Reading the interface of a minibinder, change by change

The starting design is a 94-residue minibinder of three helices, set against a bacterial protein annotated as putative 2'-deoxynucleoside 5'-phosphate N-hydrolase 1. All structures and binding effects described here are computational predictions, with no experimental measurements behind them.

Target sequence: MVYLIKVSAQWQSFIPFYYICTGDLYQSNMKKIYFAGSIRGGREDANLYKQIIEYIQRSHKVLTEHIGNRSLSTTSKGREADEKIYLQDTEWLRGCDLVIAECTSPSLGVGYELAYAERHHKPCFILYDKSRTHLSAMLTGNKYYHIFAYERPEEVFDILDKILGNTSTDALSNNHRQTT

Starting design: SLPGESPREKRRRKAKKRLKRELKEIRKKFLKIIDRLAAGDEEGADDFEDLLVEFKDVLMDVQALGDPELFQIAEAVFELMGAKLSELFAKAAQ

A model of the two together, with the target as the first chain:
Amino acid sequence: MVYLIKVSAQWQSFIPFYYICTGDLYQSNMKKIYFAGSIRGGREDANLYKQIIEYIQRSHKVLTEHIGNRSLSTTSKGREADEKIYLQDTEWLRGCDLVIAECTSPSLGVGYELAYAERHHKPCFILYDKSRTHLSAMLTGNKYYHIFAYERPEEVFDILDKILGNTSTDALSNNHRQTT
Amino acid sequence: SLPGESPREKRRRKAKKRLKRELKEIRKKFLKIIDRLAAGDEEGADDFEDLLVEFKDVLMDVQALGDPELFQIAEAVFELMGAKLSELFAKAAQ
């Protein structure tokens, strides 16, 4: 009985992933993407987030495009301001097609957003620099999340190509570097 | 290697062949898992979760390759899973 409830939940969570990959035969439609990253990271994190967001924006909409902007205040401005952030972010999470989270810098907010997205059956893709951190077991132990470890910053864009399904016919040889 | 085939075309042909095999294996594993679930084997639920992880990985590659035949095969596997799970849940509700 309980195991069939688990199977039903597993199937319901899978269905949106299937349609993200196959929904319009070749999945050529623009997606609404929720990008999650720590707002308390250093300048290096914000620069990386900006590059990720700009890369995604070539073909898709990023709901959280402001995350790469270091002008965001990390100081609470009171309960009413916090509530507005919570309501906006959870509205975007419910309305997105998928979540991409950069988890190198630990963040309670990103962890909450990932759990919220899973609850709402949103495909979740996690990136992290394995030379800088080890992810919490709350993430690596959850088979719902698709997790990509990287060591070199250029790998991030190969991972994004895989997630977005917008890579060329070379998608299955991920070691191929772009040269200018 | 086929006559006149570019390296890119060769990589695509090999990728399609591999993905076809992987989709067939997913279908085969699913049919065993559904039988185990129907027989009350609770460990089948964990194996189903692992199979869905495999299917997700294959679907990402199918999307990247963009081959219409692979989409058709993936759809057939998805529809089979839905139909069999619906049957399983309906019988369990009786």

The binder's second and third helices lie along a largely hydrophobic helical stretch of the target, running from Y3 to T22 and rich in aromatic rings. The second helix also reaches target K143, H146 and the region around K162, while the first touches target Y3, V7 and T169. Each variant is made from the running best, initially this design, and compared with it.

What happens with K56S in the binder's second helix and A74Y in its third? The variant ranks about the same and is not kept. Serine still touches target F14 and F17, as lysine does, and tyrosine settles against target Y18, which alanine only grazes. Elsewhere, binder A64 gains a backbone hydrogen bond to target S168, while binder D57 and Q63 lose their hydrogen bonds. Gains and losses may cancel.

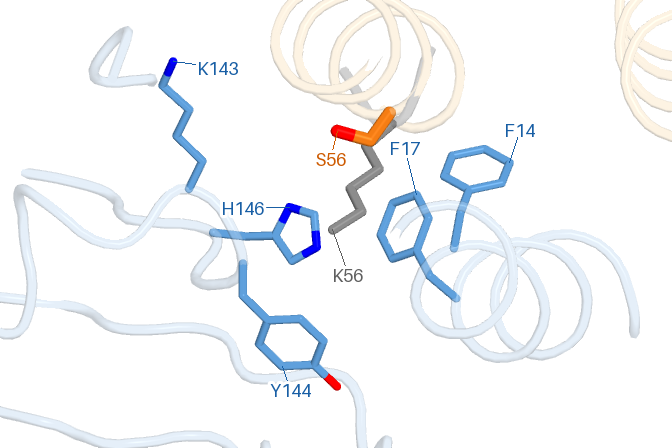
Close-up of K56S near target F14, F17 and H146, with the old side chain gray, the new one orange and target residues blue. Each close-up shows one of several predicted models, with close polar atoms joined by dashes; some don't hold up in repeat predictions, and the text doesn't count them.

How does R12N, in the first helix, compare? Predicted binding is essentially unchanged, so the starting design stays. Neither side chain keeps in touch with the target, which probably explains the indifference, although binder Q63 loses its hydrogen bond to the backbone of target I20.

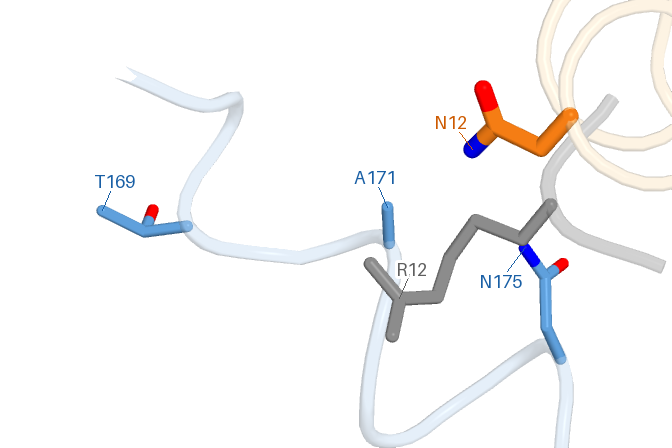
Close-up of R12N with target T169, A171 and N175.

What do F48L, E49D and L52F do together in the second helix? This variant is predicted to bind more tightly and becomes the running best. Phenylalanine at 48 reaches target V7, Q10 and W11, whereas leucine touches only V7. The new phenylalanine at 52 inherits leucine's partners, target Q10, W11 and F14, and the shorter acid at 49 stays against target Q10 and K143. In effect, a ring moves one helical turn, where it may fit better among the target's aromatics, but no single change can be credited.

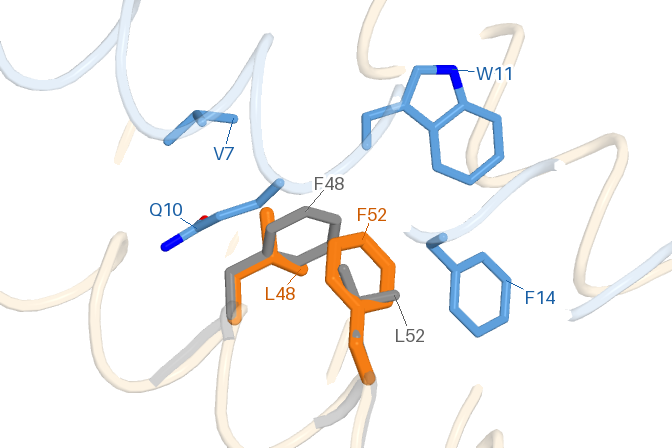
Close-up of L52F and F48L with target V7, Q10, W11 and F14.

What about D61F, farther along that helix? It is predicted to bind much more weakly and is dropped. Aspartate forms salt bridges with target K162 and R177, while phenylalanine finds no lasting partner. Binder M60 also loses touch with target F125 and K162, and binder D57 loses its hydrogen bond to target H146. The negative charge probably helps hold this whole stretch against the target.

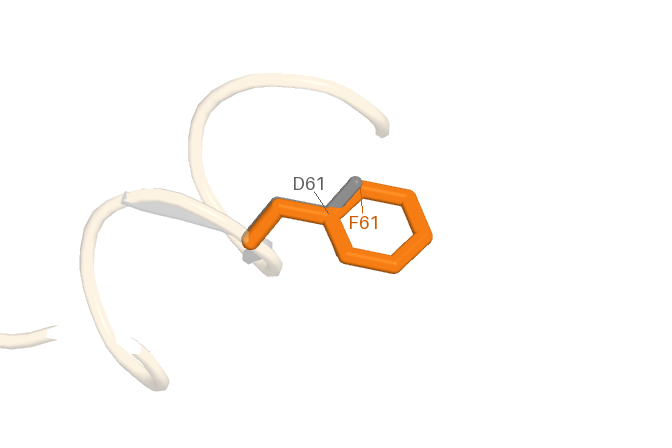
Close-up of D61F, with the old binder overlaid on the new pose.

How does the design respond to D49L? It ranks lower, and aspartate stays. Both side chains lie against target Q10 and K143, so the contacts alone do not explain the result. An acid plausibly suits a polar amide and a positive lysine better than a hydrocarbon does.

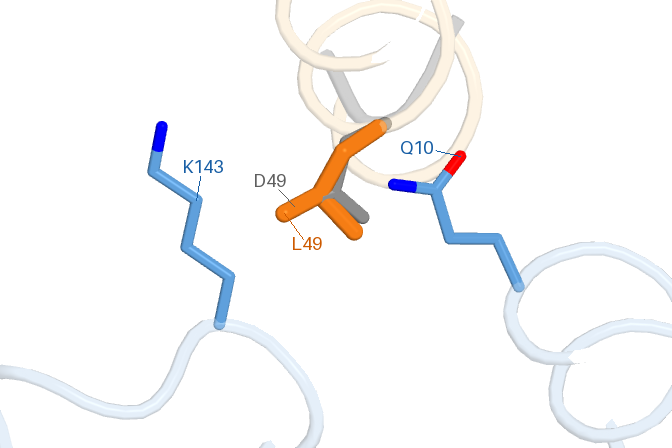
Close-up of D49L with target Q10 and K143.

What follows from R8K in the first helix and Q63N in the second? The pair is predicted to bind better, and both changes carry forward. Lysine touches target T169, which arginine no longer reliably reaches in the running best. Glutamine at 63 rests against target C21 and G165; the shorter asparagine stays beside C21 and hydrogen-bonds to its backbone. That bond is a plausible contributor, though the two changes are not separated here.

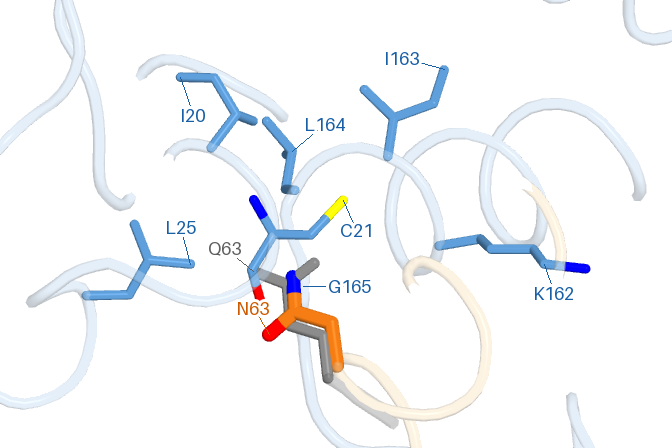
Close-up of Q63N with target I20, C21 and G165.

Where do S6T and N63A leave the design? Predicted binding is weaker, so neither is kept. Binder position 6 lies in a loop and stays clear of the target as either serine or threonine. Alanine at 63 still touches target C21 but has no amide to bond with its backbone, making that loss the likelier cause.

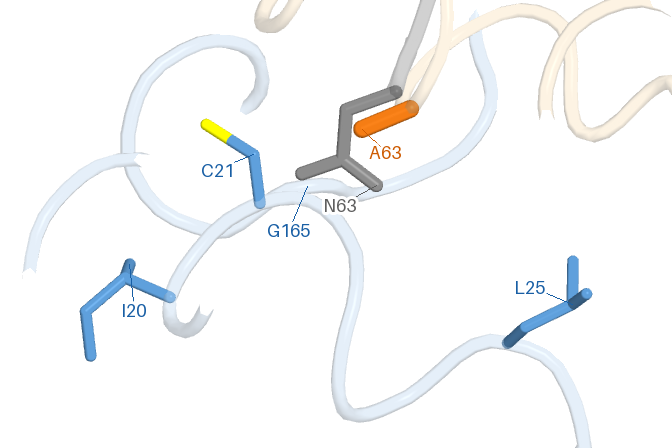
Close-up of N63A with target I20, C21, L25 and G165.

What is the effect of A64V, in the second helix? The variant ranks higher and takes over as the running best. Alanine's link is a backbone hydrogen bond with target S168, whereas valine nestles among target K162, G165, T167 and L172. Binder D57 also gains a salt bridge to target R177, and binder R18 no longer sits close to that like charge. Valine appears to fill a small hollow that alanine leaves open.

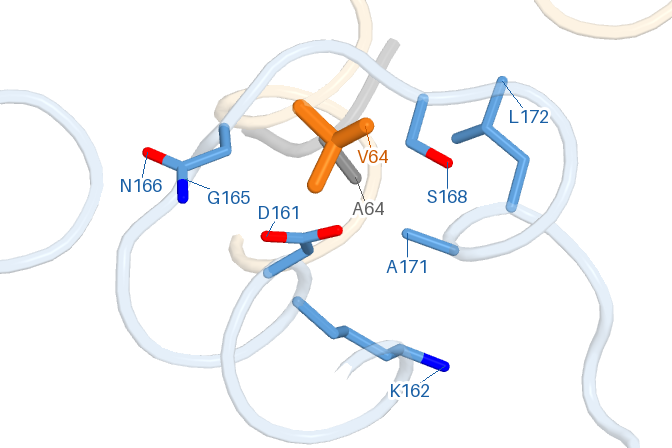
Close-up of A64V with target K162, G165, S168 and L172.

And V64F at the same position? It is predicted to bind worse, so valine remains. Phenylalanine keeps target K162 and L172 and reaches N166, but gives up G165 and T167. The ring is probably too bulky to sit where valine does.

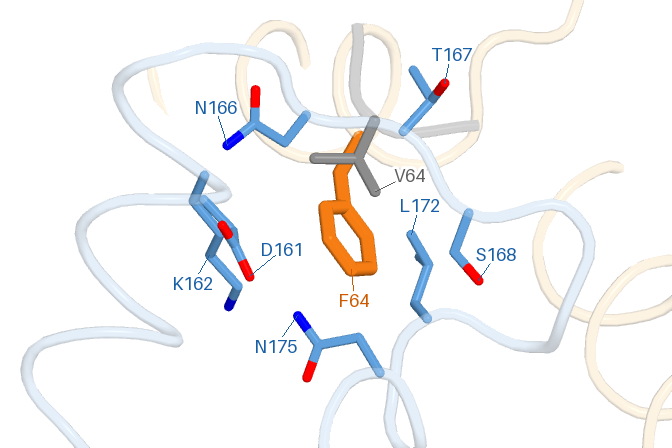
Close-up of V64F with target K162, N166, T167 and L172.

How does F71Q fare in the third helix? This variant ranks lower and is set aside. Phenylalanine leans on target T22, at the end of the hydrophobic stretch, while glutamine makes no lasting contact. A broad nonpolar face seems to cover this edge better than a flexible polar chain.

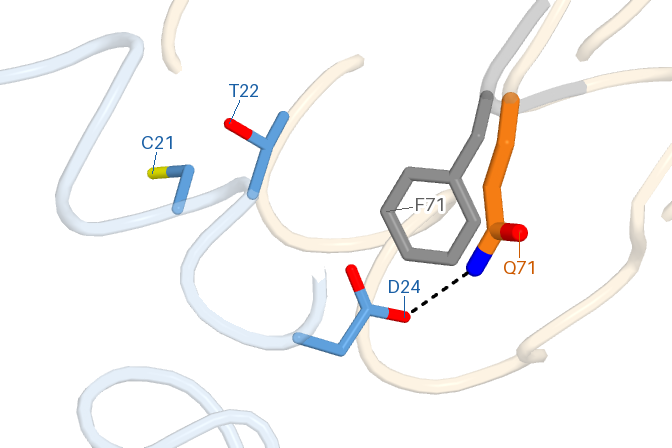
Close-up of F71Q with target C21, T22 and D24.

What comes of combining N63D and V64I? The variant is predicted to bind far more weakly, and the running best stands. Aspartate still touches target C21 but lacks asparagine's hydrogen-bond donor, and the backbone bond disappears. Isoleucine retains none of valine's contacts. The salt bridges from binder D50 to target K143 and from binder D57 to target R177 also go. The new charge, the extra bulk or both could be responsible.

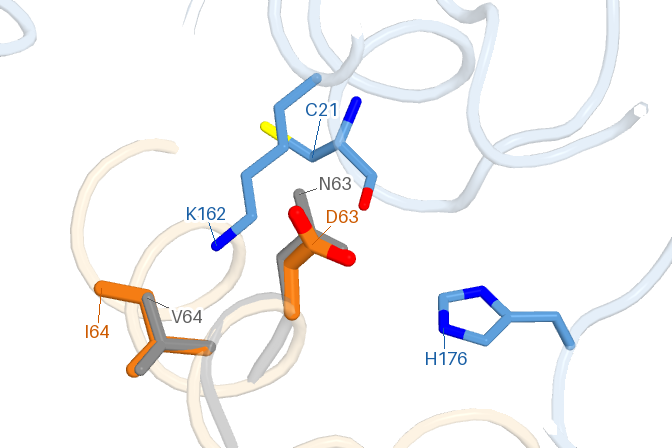
Close-up of V64I and N63D with target C21, K162 and H176, the old binder overlaid on the new pose.

What does A45D do, early in the second helix? It ranks about level and is not adopted. The backbone hydrogen bond to target Q10 survives, and aspartate adds contacts with target Y3 and K6, while binder D49 touches target K143. These extra contacts bring no clear predicted gain.

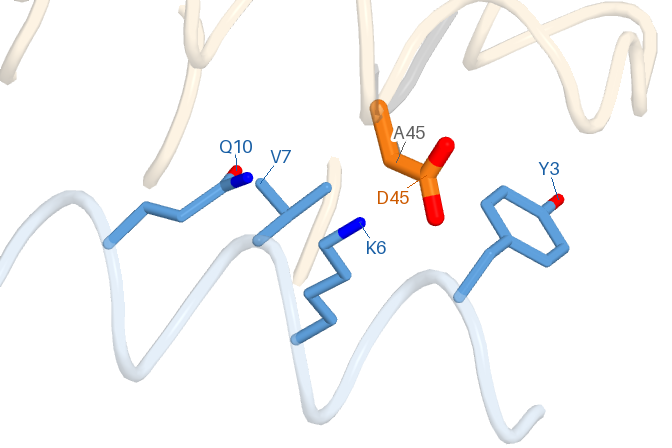
Close-up of A45D with target Y3, K6, V7 and Q10.

How do R11I in the first helix and M60S in the second turn out? The pair ranks far lower and is discarded. Binder R11 touches target T169, and isoleucine does not. Methionine reaches into a largely hydrophobic pocket of target F17, F125, H146, F148, K162 and I163, all of which serine leaves behind. The binder moves on the target, and its D50, D57 and D61 lose their salt bridges. Emptying the pocket is the likelier cause, although M60S is not tried alone.

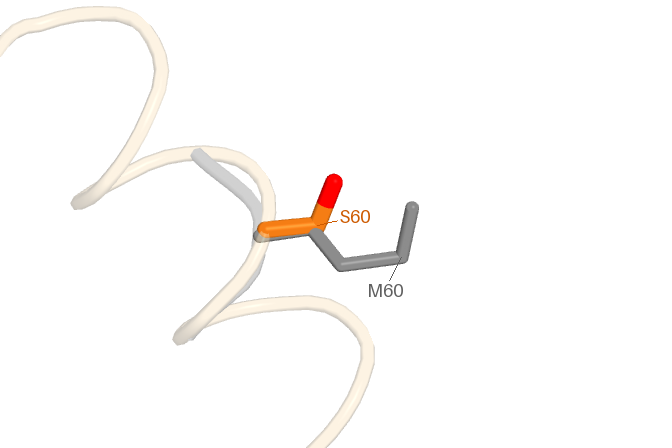
Close-up of M60S, with the old binder overlaid on the new pose.

What happens when E42Q, F52Y and D61H enter the second helix together? The variant is predicted to bind much worse, and none is retained. Glutamine keeps glutamate's contact with target Y3, and tyrosine keeps phenylalanine's with target Q10, W11 and F14. Histidine, however, only brushes target K162, losing aspartate's salt bridge and its contact with target L172. Binder L48 and V64 also slip from target V7 and L172, respectively. The result echoes D61F and points to the missing acid, though the other changes may contribute.

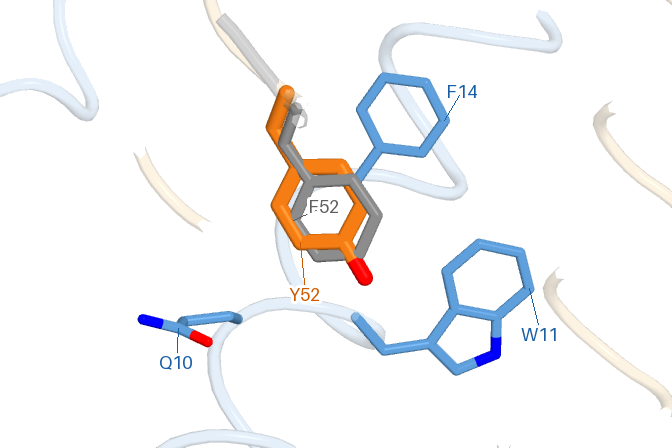
Close-up of F52Y with target Q10, W11 and F14.

How does M81Y compare, in the third helix? Predicted binding hardly changes, and methionine stays. Both side chains rest against target W11, which seems to accept either a flexible chain or a ring here. Binder D57 loses its salt bridge to target R177 without an evident net cost.

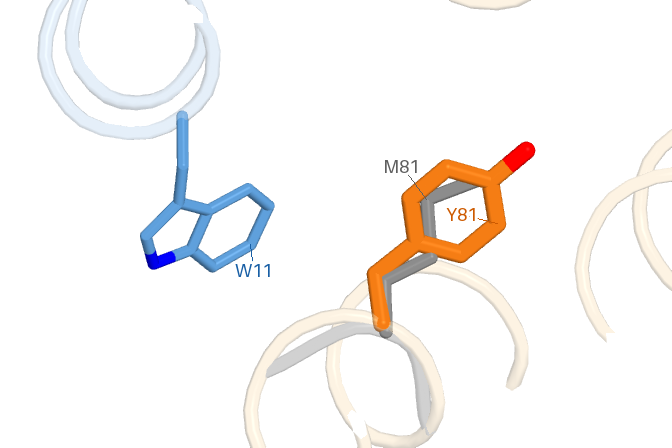
Close-up of M81Y with target W11.

What about D57S in the second helix with L88V in the third? They leave the ranking about where it is and are not carried forward. Serine preserves the hydrogen bond to target H146 and touches target R177 without the salt bridge, which binder E22 now supplies. Binder R18 bonds to the backbone of target L172 but also nears the like charge of R177. Valine, like leucine, meets target L4. Both positions seem to have some latitude.

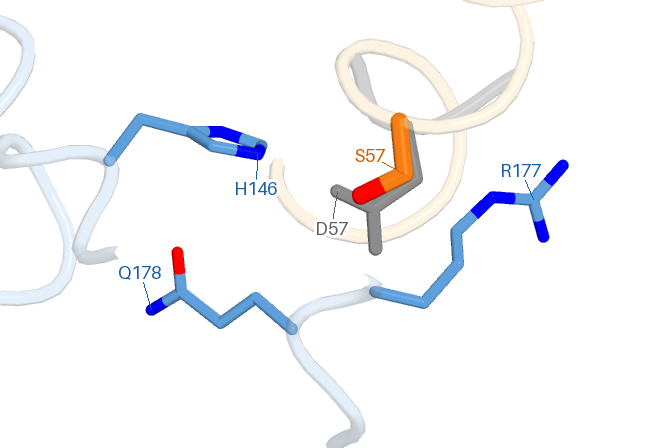
Close-up of D57S with target H146, R177 and Q178.

What results from L37I in the first helix and V64K in the second? The variant ranks much lower and is dropped. Leucine lies against target Y3 and V7, with a backbone hydrogen bond to Y3; isoleucine only skims that area. Lysine loses all of valine's contacts, perhaps because a long positive chain fits poorly beside target K162. The binder settles differently, losing the salt bridges of its D50 and D57. Either change could be the cause.

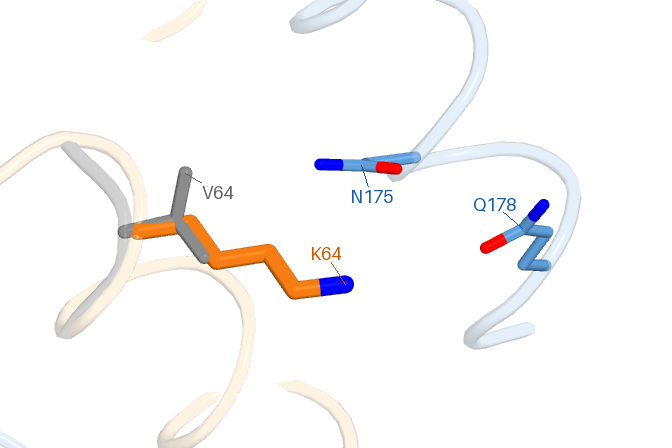
Close-up of V64K with target N175 and Q178, the old binder overlaid on the new pose.

How do F78M, M81L and F89T affect the third helix? The variant is predicted to bind about as well, leaving the running best in place. Methionine at 78 keeps target W11, F14 and Y18 but gives up I15 and Y19. Leucine at 81 still meets target W11. Threonine at 89 only grazes target L4 and S8, where phenylalanine covers V7 and S8. New polar links, from binder D49 to target K6 and Q10 and from binder K56 to the backbone of target Y144, may offset the thinner packing.

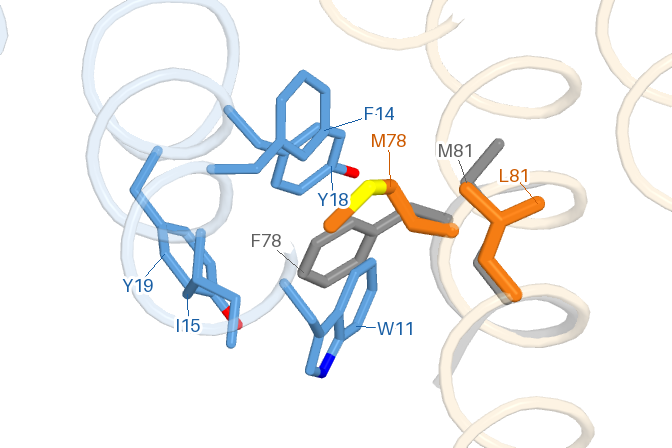
Close-up of F78M and M81L with target W11, F14, I15, Y18 and Y19.

The overall best design carries R8K, F48L, E49D, L52F, Q63N and A64V. It ranks far higher than the start, and its interface is predicted with confidence.

Final design: SLPGESPKEKRRRKAKKRLKRELKEIRKKFLKIIDRLAAGDEEGADDLDDLFVEFKDVLMDVNVLGDPELFQIAEAVFELMGAKLSELFAKAAQ

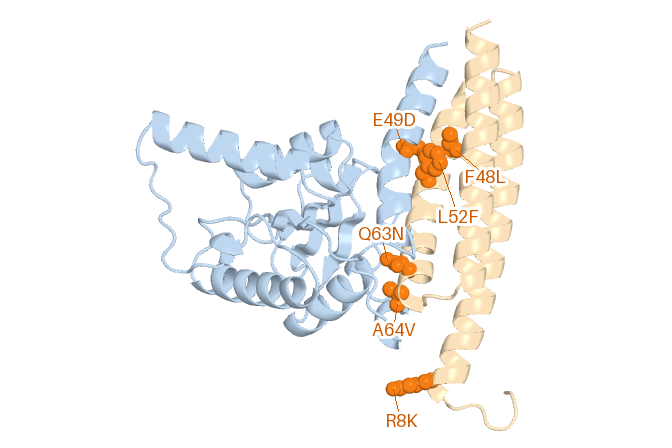
The whole final complex, with the target pale blue, the binder pale orange and side chains that differ from the start as orange spheres.

For this target, the predictions favor nonpolar cover along the helical stretch from V7 to T22, supplied by binder L48, F52, F55, L59, F71, F78 and L85. Binder positions 56, 57, 78, 81, 88 and 89 tolerate the alternatives tried, mostly in combination, whereas position 71 does better with its ring than with glutamine.

The most demanding region appears to be the late second helix. There the predictions favor a long hydrophobic methionine at 60 for the pocket around target F17, F125 and F148, an acid at 61 facing target K162, an asparagine at 63 to bond with the backbone of target C21, and a compact valine at 64. They also favor an acid at binder 49, beside target Q10 and K143. They argue against making 49 hydrophobic, removing the charge at 61, shrinking 60 to serine, losing the hydrogen-bond donor at 63, or putting anything larger than valine at 64.